# Fitting an antibody Fv to macrophage migration inhibitory factor

An arginine on a loop just beyond a helix is the landmark of this site on macrophage migration inhibitory factor from Acanthomorpha, the spiny-rayed fishes. The binder is an antibody Fv, and all the structures and binding effects described here are inferred by computation, not observed.

Target: MPMFTVNTNVAKDAVPAAFLSEATSELAKALRKPAQYVAVQVNPDRMMVFGGKDDPCALCHLGSIGSISGSQEKYTKLLSGLLEKHLGISPDRVYISFEDMAAANVGWNNSTFG

Starting Fv: VH: QVQLLESGAVLARPGTSVKISCKASGFTITDYVFHWVKQRPGQGLEWIGGNNFYIDDVMYDPKFQGRVTITADTSTSTVFMELSSLRSEDTAVYYCARDEDVPIEYWGQGTLVTVSS VL: DIQMTQSPSSLSASVGDRVTITCKASQDIIPFLSWYQQKPEKAPKSLIYYSNKLEDGVPSRFSGSGSGTDYTLTISSLQPEDFATYYCLQQFGKIETFGGGTKVEIK

Predicted structure:
């Protein structure tokens, strides 16, 4: 049930076709969740600055039912690496917020995971 | 062909340490999660800890926290578990095992550790 | 930590009997539950994952059910090769937990 959202000023045309599928595979391995439960969203062409500059940057969120606590630094390294590799975004121009979700607070398939 | 081959039986004294090896073949160990599982004679399975080597993320059951270390040598495709401050209740068979997802699919043959005074 | 309570701890049955083994989790594990079979002096063998999915090569007399906290392994018609000890495992948490085991013995 991992949910990864990227908001970036990188242009849509500069987002590789394989980014979403590679991010899905990488997150599935890292969080030990089946790839079929991983959702990835990229929002390109955003009006953004980081440190007052409009060079490439991103604001990200990673939520999951479990698997977050104790591993946030590991996920930061993984995800920053993906953003640099695919989007050309320097790691020092990325913020990633993390959320360890309760199962009852995640809805799916006309129910919750709780 | 996936195989996990553990090191041989160990006879150890209380208060010492043991380091068990698990040699992997047929796959790249950094793509998987490895587990170590304890089984005392006539008893059930007990999860000791695991390492998601893909992101180098290590977790231990609190019962073993501070006494166990799981490591790897990728050049030899070998995973290790070191257990320190051995006690008589550490006499058990120790399994290494692998998964990528669920379930734990591949198991070593087990390593008998005997702790005796 | 997530506790797993497996019952019964042992049972006696005859060839052809229907056998039911249960595991109860201390919290919802969102069918991240697997079942293992272990014969004496052998490593465990995976039977079922995600509560109800059979591993390749596992006979169809084995089935699993349950979600949330309550899970069941069923052997519809016990065969001589099914006398073994069975374990559940939760892999929802980062710290994984086996049930206490159920020894299935010939009556």
């Amino acid at each position: 049930m991992p949910m990864f959202t990227v908001n970036t000023n990188v242009a849509k045309d500069a987002v590789p076709a394989a980014f979403l599928s590679e991010a899905t595979s990488e997150l599935a391995k890292a969080l030990r969740k089946p790839a079929q439960y991983v959702a990835v969203q990229v929002n390109p062409d955003r009006m953004m600055v980081f440190g007052g500059k409009d060079d490439p940057c991103a604001l990200c969120h990673l939520g999951s039912i479990g698997s977050i606590s104790g591993s946030q630094e590991k996920y930061t390294k993984l995800l920053s690496g993906l953003l640099e590799k695919h989007l050309g975004i320097s790691p020092d121009r990325v913020y990633i917020s993390f959320e360890d979700m309760a199962a009852a607070n995640v809805g799916w398939n006309n129910s919750t995971f709780g | 062909q996936v195989q996990l081959l553990e090191s041989g039986a160990v006879l150890a004294r209380p208060g010492t340490s043991v380091k068990i090896s698990c040699k992997a073949s047929g796959f790249t160990i950094t793509d998987y999660v490895f587990h170590w599982v304890k089984q005392r004679p006539g008893q059930g399975l007990e999860w000791i800890g695991g390492n998601n080597f893909y992101i180098d993320d290590v977790m231990y059951d609190p019962k073993f926290q501070g006494r166990v270390t799981i490591t790897a040598d990728t050049s030899t495709s070998t995973v290790f578990m070191e257990l320190s401050s051995l006690r008589s209740e550490d006499t058990a068979v120790y399994y290494c095992a692998r998964d990528e997802d669920v379930p734990i699919e591949y198991w070593g043959q087990g390593t008998l550790v005997t702790v005796s005074s | 930590d997530i506790q797993m309570t497996q019952s019964p701890s042992s049972l006696s049955a005859s060839v052809g009997d229907r056998v039911t083994i249960t595991c109860k989790a201390s919290q919802d594990i969102i069918p991240f539950l697997s079942w293992y079979q272990q014969k004496p002096e052998k490593a465990p063998k995976s039977l079922i994952y995600y509560s109800n999915k059979l591993e390749d090569g596992v006979p169809s007399r084995f089935s699993g059910s349950g979600s949330g906290t309550d899970y069941t392994l069923t052997i519809s018609s016990l065969q001589p090769e099914d006398f073994a000890t069975y374990y559940c495992l939760q892999q929802f948490g980062k710290i994984e937990t086996f049930g206490g085991g159920t020894k299935v013995e010939i009556k």

Numbering runs sequentially along each chain. Binder residues carry VH or VL, and the others belong to the target.

The arginine, R32, begins in salt bridges with VH D99 and VL E96. On one side, CDR-H2 lies across the helical residues E26, K29, A30, K74 and Y75. On the other, VL meets M1, K33, P34, I65 and F113. Each round makes replacements in the best design so far, the template, and is judged against it.

## Round 1: VH D31E, VH Y54F and VL I30F

Were the binder to take on these replacements, the predicted result would be improved binding. VH 31, previously out of contact, now grazes K29. VH F54 gives up the tyrosine's hydrogen bond to E26, but still rests on E26 and K29 and adds L78, a natural partner for a nonpolar ring. VL F30 lies against F113, as the isoleucine did. The credit cannot be divided, and all three enter the template.

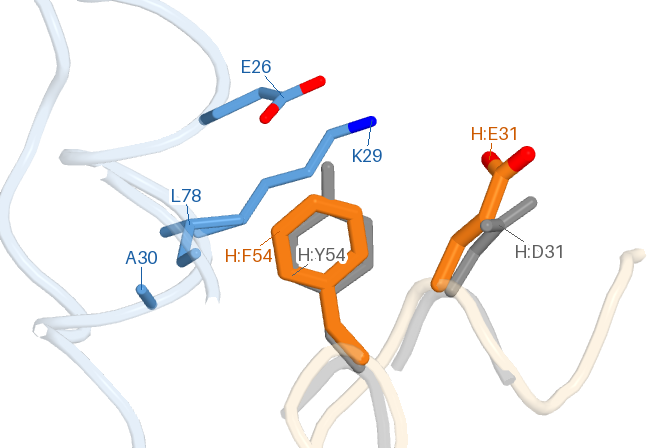
VH Y54F and D31E near E26, K29, A30 and L78, with old side chains gray, new ones orange and target residues blue. Throughout, dashed lines are the polar contacts of just the one model drawn; a bond that most other predictions lack is treated as absent in the text.

## Round 2: VH D57K, VL D28V and VL F32Q

The modelled interaction with this variant suffers badly, and no reliable pose emerges. In the template, VH D57 hydrogen-bonds to S71 beside K74, VL D28 touches G114, and VL F32 covers M1 and K33. Putting a lysine next to K74 may be repulsive, though the other replacements could also be responsible. The template stands.

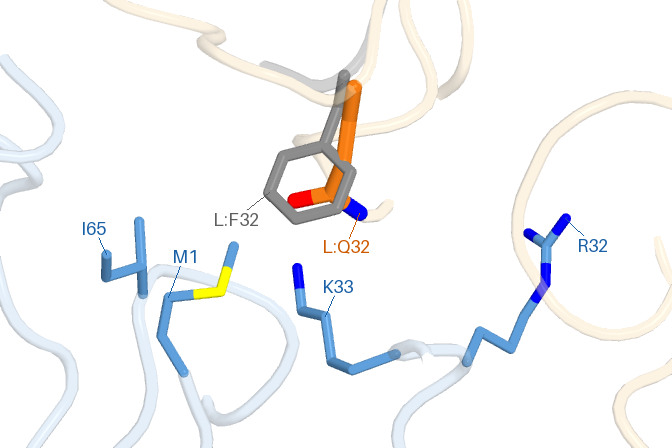
VL F32Q, with the variant laid onto the earlier design's pose, near M1, R32, K33 and I65.

## Round 3: VH I55L, VH D56E and VL F32Y

This variant is predicted to bind far worse, and cannot be placed with confidence. The template's VH I55 nestles among A30, K74 and Y75, VH D56 makes a backbone hydrogen bond with K74, and VL F32 lies on M1 and K33. Each replacement is conservative, so shape may matter closely somewhere here, but without a pose I cannot say where. None is kept.

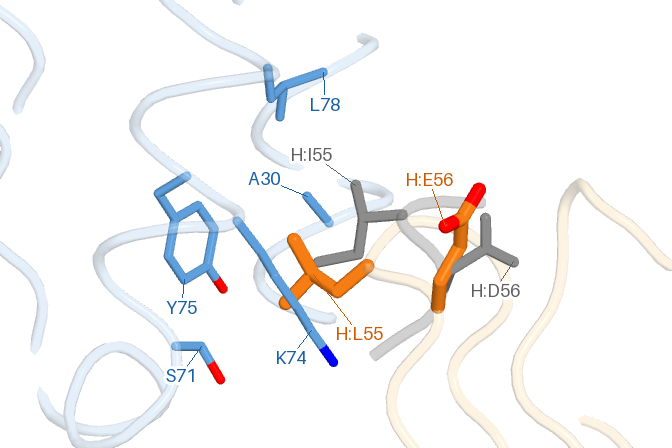
VH I55L and D56E near A30, S71, K74, Y75 and L78.

## Round 4: VH I55F, VH D57E and VL F30H

With these three, the Fv is a weaker predicted binder than the template. VH F55 keeps the isoleucine's partners and reaches L78, but VH F54 loses L78, suggesting that the rings compete for space. VH E57 preserves the contacts with S71 and K74. VL H30 stays on F113 and adds a hydrogen bond to its backbone. The new contacts bring no net gain, and the set is dropped.

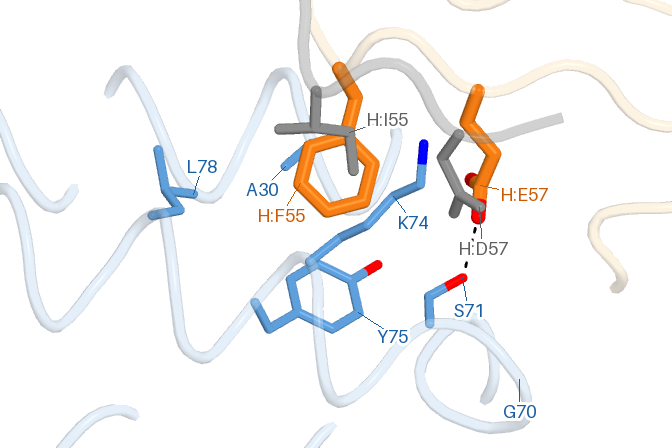
VH I55F and D57E near A30, G70, S71, K74, Y75 and L78.

## Round 5: VL F32L

Here VL F32L is evaluated alone, and the modelled binder is tighter. The leucine leaves M1 and K33 and settles on P34, while a hydrogen bond from VH H35 to R32 disappears. A compact aliphatic side chain may fit the proline ring better than phenylalanine fitted its own surroundings. The leucine joins the template.

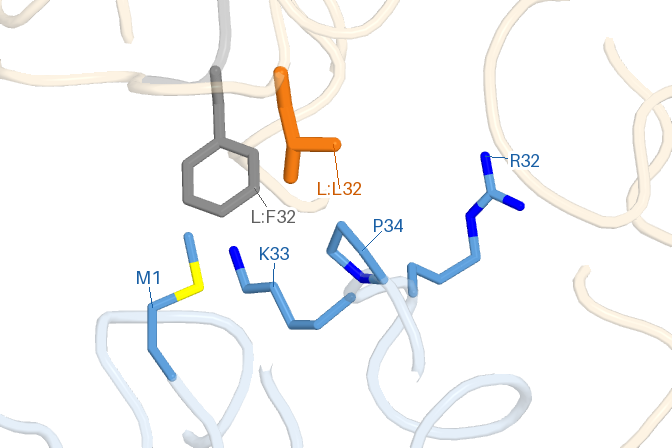
VL F32L near M1, R32, K33 and P34.

## Round 6: VL L32Q

For VL L32Q, the prediction is impaired binding. Glutamine trades the packing on P34 for a hydrogen bond to K33. VL F30 gains I65 and A103, but VL D28 leaves F113, VL P31 leaves Y37, and VL F92 loses its backbone hydrogen bond to K33. I infer that nonpolar contact is worth more at this spot than an amide's hydrogen bond. Leucine stays.

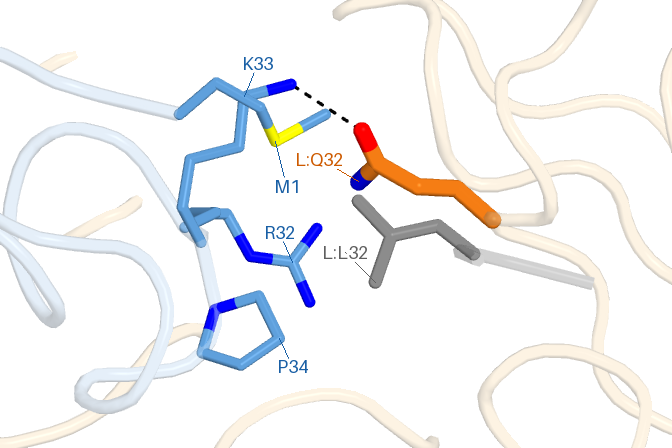
VL L32Q near M1, R32, K33 and P34.

## Round 7: VH V33I, VH N52L and VL F92I

Adopting these replacements would cause a large predicted loss, leaving no trustworthy pose. In the template, VH V33 sits against R32, VH N52 hydrogen-bonds to the backbone of K29 and A30, and VL F92 covers M1 and I65 while making a backbone hydrogen bond with K33. Leucine cannot reproduce the asparagine's bonds, a plausible cause, though crowding R32 or removing the ring could contribute. All are discarded.

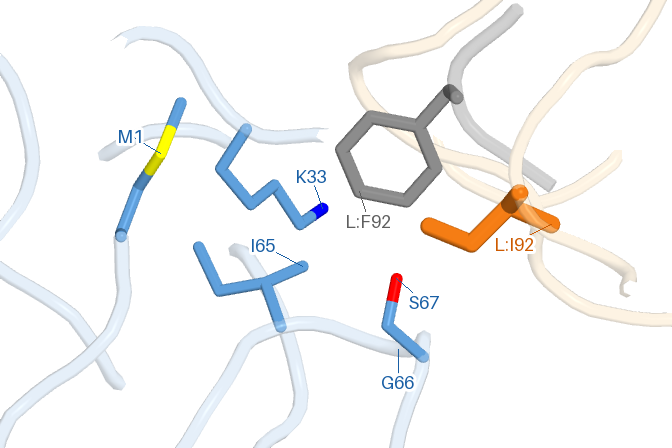
VL F92I near M1, K33, I65, G66 and S67.

## Round 8: VL E96L

The computed interaction suffers with VL E96L. The glutamate's salt bridge to R32 goes, and leucine finds no steady contact in its place. VH F54 also slips off A30, and VL P31 off Y37. In this template, the lost charge pairing seems to go uncompensated, so the glutamate is retained.

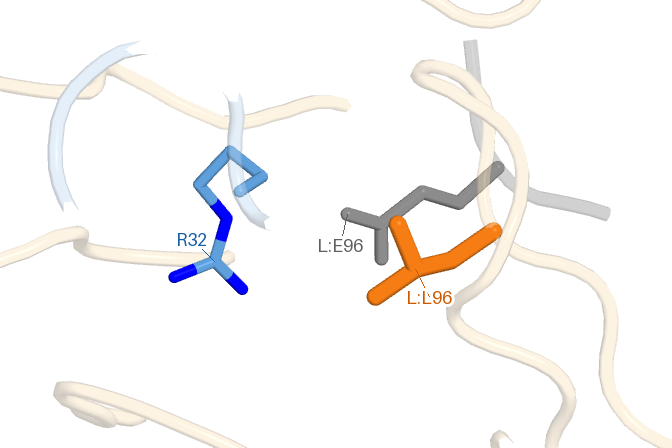
VL E96L near R32.

## Round 9: VH V33P, VH F54M and VL K94G

This variant is expected to bind much worse, and its position on the target is unresolved. Proline may distort the loop where VH V33 supports R32. Methionine replaces the ring spanning E26, K29, A30 and L78, and glycine removes the side chain that lies along S67 and hydrogen-bonds to S71. Any of these could be costly, and the template is unchanged.

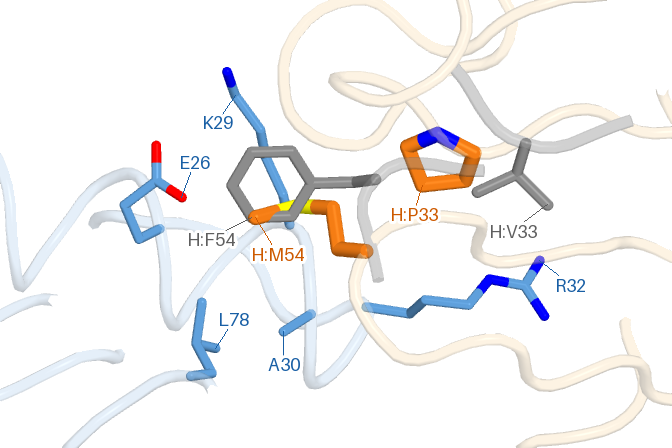
VH F54M and V33P near E26, K29, A30, R32 and L78.

## Round 10: VL D28V, VL Y50V and VL K94H

This combination gives a weaker binder in the model. VL 28 shifts from F113 to G114, and VL V50 still touches P34. VL H94 loses the lysine's hold on S67 and S71, perhaps for lack of reach. VH D57 swaps its S71 hydrogen bond for a salt bridge with K74, and VL F30 gains W108, while VL F92 loses its backbone bond to K33. Letting go of S71 may explain the decline. Nothing is carried forward.

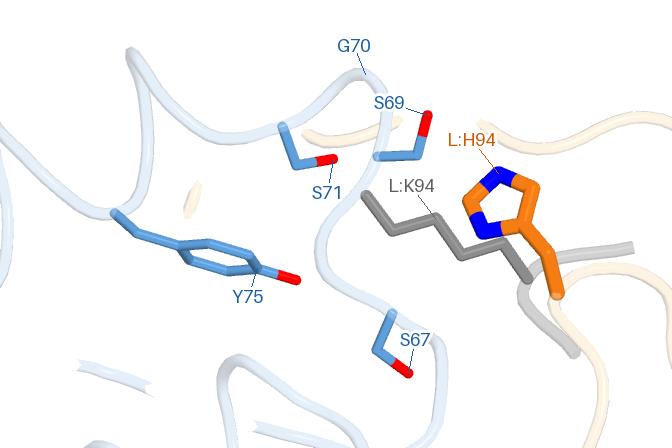
VL K94H near S67, S69, G70, S71 and Y75.

## Round 11: VH D99E, VH E105L and VL E96L

Evaluated together, these yield a tighter predicted binder. VH E99 maintains the salt bridge to R32, VL L96 gives up its bridge and only brushes the arginine, and VH 105 makes no steady contact before or after. VH V102 now meets K33 and P34, and VL K94 bonds to the S69 backbone, while VL D28 leaves F113.

VL E96L was unfavorable alone, so its neighbors evidently matter. Perhaps the longer VH E99 serves R32 well enough to make a second acid unnecessary, although VH E105L could also be helping. All three enter the template.

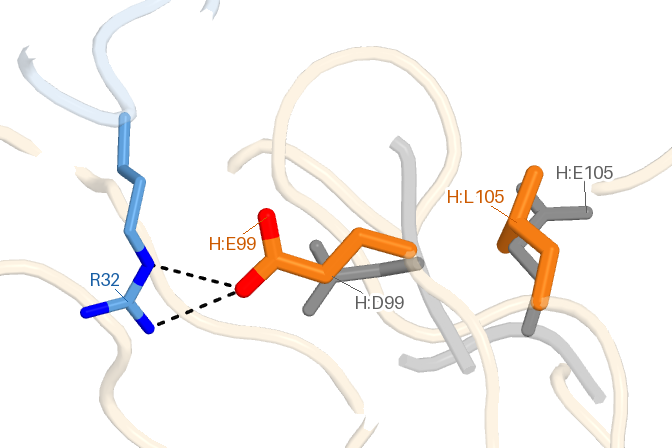
VH D99E and E105L near R32.

## Round 12: VH F34I, VH P103T and VL G93S

The forecast for this set is an improvement. None of these positions has a steady target contact, before or after. Nearby, however, VH N52 now leans on R32, and VL K94 makes a backbone hydrogen bond with it. Replacing a proline, a glycine and a bulky ring may reshape the loops, but that is conjecture. This variant becomes the template.

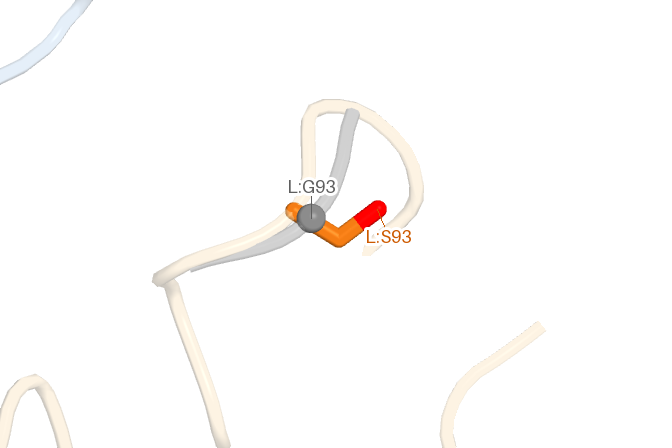
VL G93S, with no target residue close enough to be drawn.

## Round 13: VL N52D

Taking on VL N52D would leave predicted binding about the same. Neither side chain engages the target, so the new charge has no obvious partner. VH I55 loses L78 and VL F92 loses M1, with little apparent cost. The template keeps its asparagine.

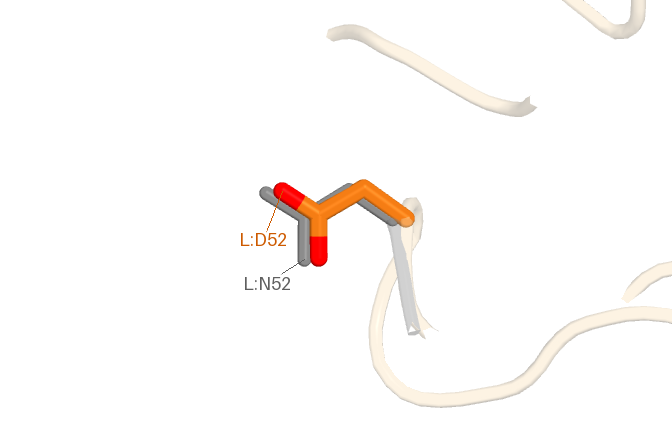
VL N52D, with no target residue near enough to be shown.

## Round 14: VH F54I, VH D57E and VL Y50T

The modelled interaction weakens with these replacements. VH I54 holds K29, A30 and L78 but misses E26, and VL T50 only skims P34. VH E57 keeps the S71 hydrogen bond and adds contact with K74. Elsewhere, VH N52 loses R32 and its bond to the K29 backbone, and VH I55 leaves A30. Exchanging aromatic rings for smaller side chains probably loosens the fit, and the set is rejected.

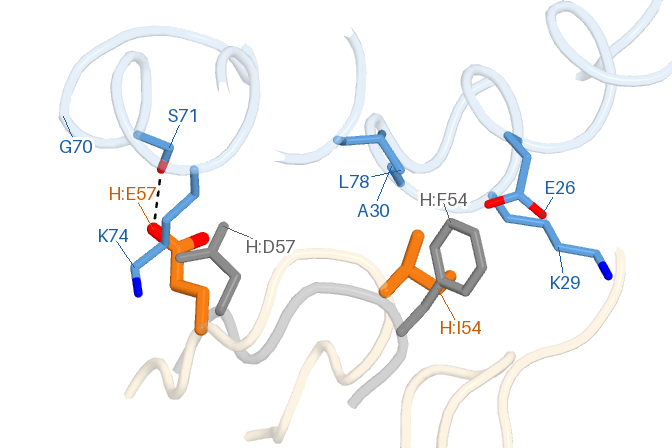
VH F54I and D57E near E26, K29, A30, G70, S71, K74 and L78.

## Round 15: VH E31T, VL F30Y and VL Y50W

This variant is predicted to bind worse. VH T31 forfeits the salt bridge that the template's glutamate makes with K29. VL Y30 retains M1, F113 and the backbone hydrogen bond with Y37, but loses I65. VL W50 sits on P34 as tyrosine did, and VH M59 gains contact with R32. The missing K29 and I65 contacts are reasonable suspects, and the template stands.

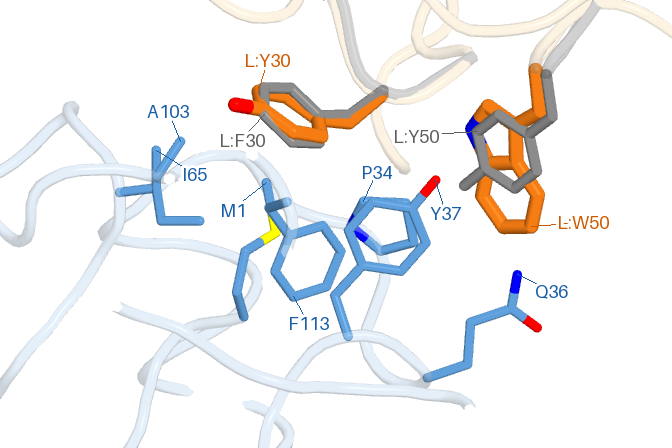
VL F30Y and Y50W near M1, P34, Q36, Y37, I65, A103 and F113.

## What the target wants

The best design comes from round 12, with a confidently modelled interface and predicted binding far better than at the start. It carries VH D31E, F34I, Y54F, D99E, P103T and E105L, with VL I30F, F32L, G93S and E96L.

Final Fv: VH: QVQLLESGAVLARPGTSVKISCKASGFTITEYVIHWVKQRPGQGLEWIGGNNFFIDDVMYDPKFQGRVTITADTSTSTVFMELSSLRSEDTAVYYCAREEDVTILYWGQGTLVTVSS VL: DIQMTQSPSSLSASVGDRVTITCKASQDIFPLLSWYQQKPEKAPKSLIYYSNKLEDGVPSRFSGSGSGTDYTLTISSLQPEDFATYYCLQQFSKILTFGGGTKVEIK

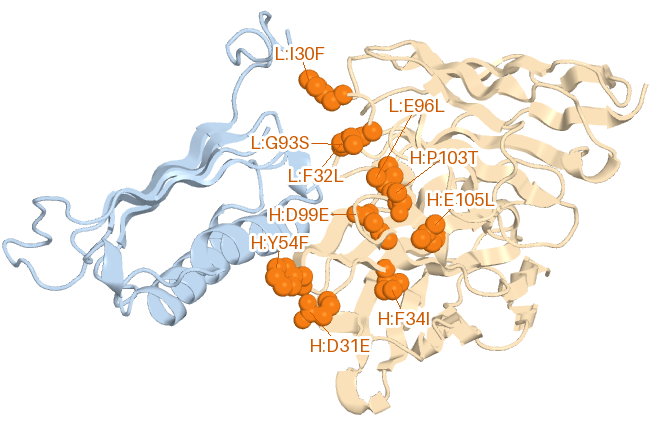
The final complex, target pale blue and binder pale orange, with side chains that differ from the start as orange spheres.

The predictions favor an acid for R32, supplied by VH E99, with VH V33 and V102 packed around the arginine. Along the helices, they favor VH E31 opposite K29, VH N52 for backbone hydrogen bonds, and nonpolar VH F54 and I55 over A30 and L78. S71 is served by VH D57 and the long VL K94.

On the other flank, they favor phenylalanines at VL 30 and 92 over the patch of M1, I65 and F113, with VL L32 and Y50 on P34. Leucine at VL 32 is the best-supported choice, outperforming both phenylalanine and glutamine in single replacements. Most other preferences rest on grouped changes and are less certain.

The predictions argue against glutamine at VL 32 and against removing VL E96 on its own. More tentatively, they discourage a positive charge beside K74, extra bulk at VH 55, smaller side chains at VH 54 and VL 50, and giving up the hydrogen bonds of VH N52 or VL K94.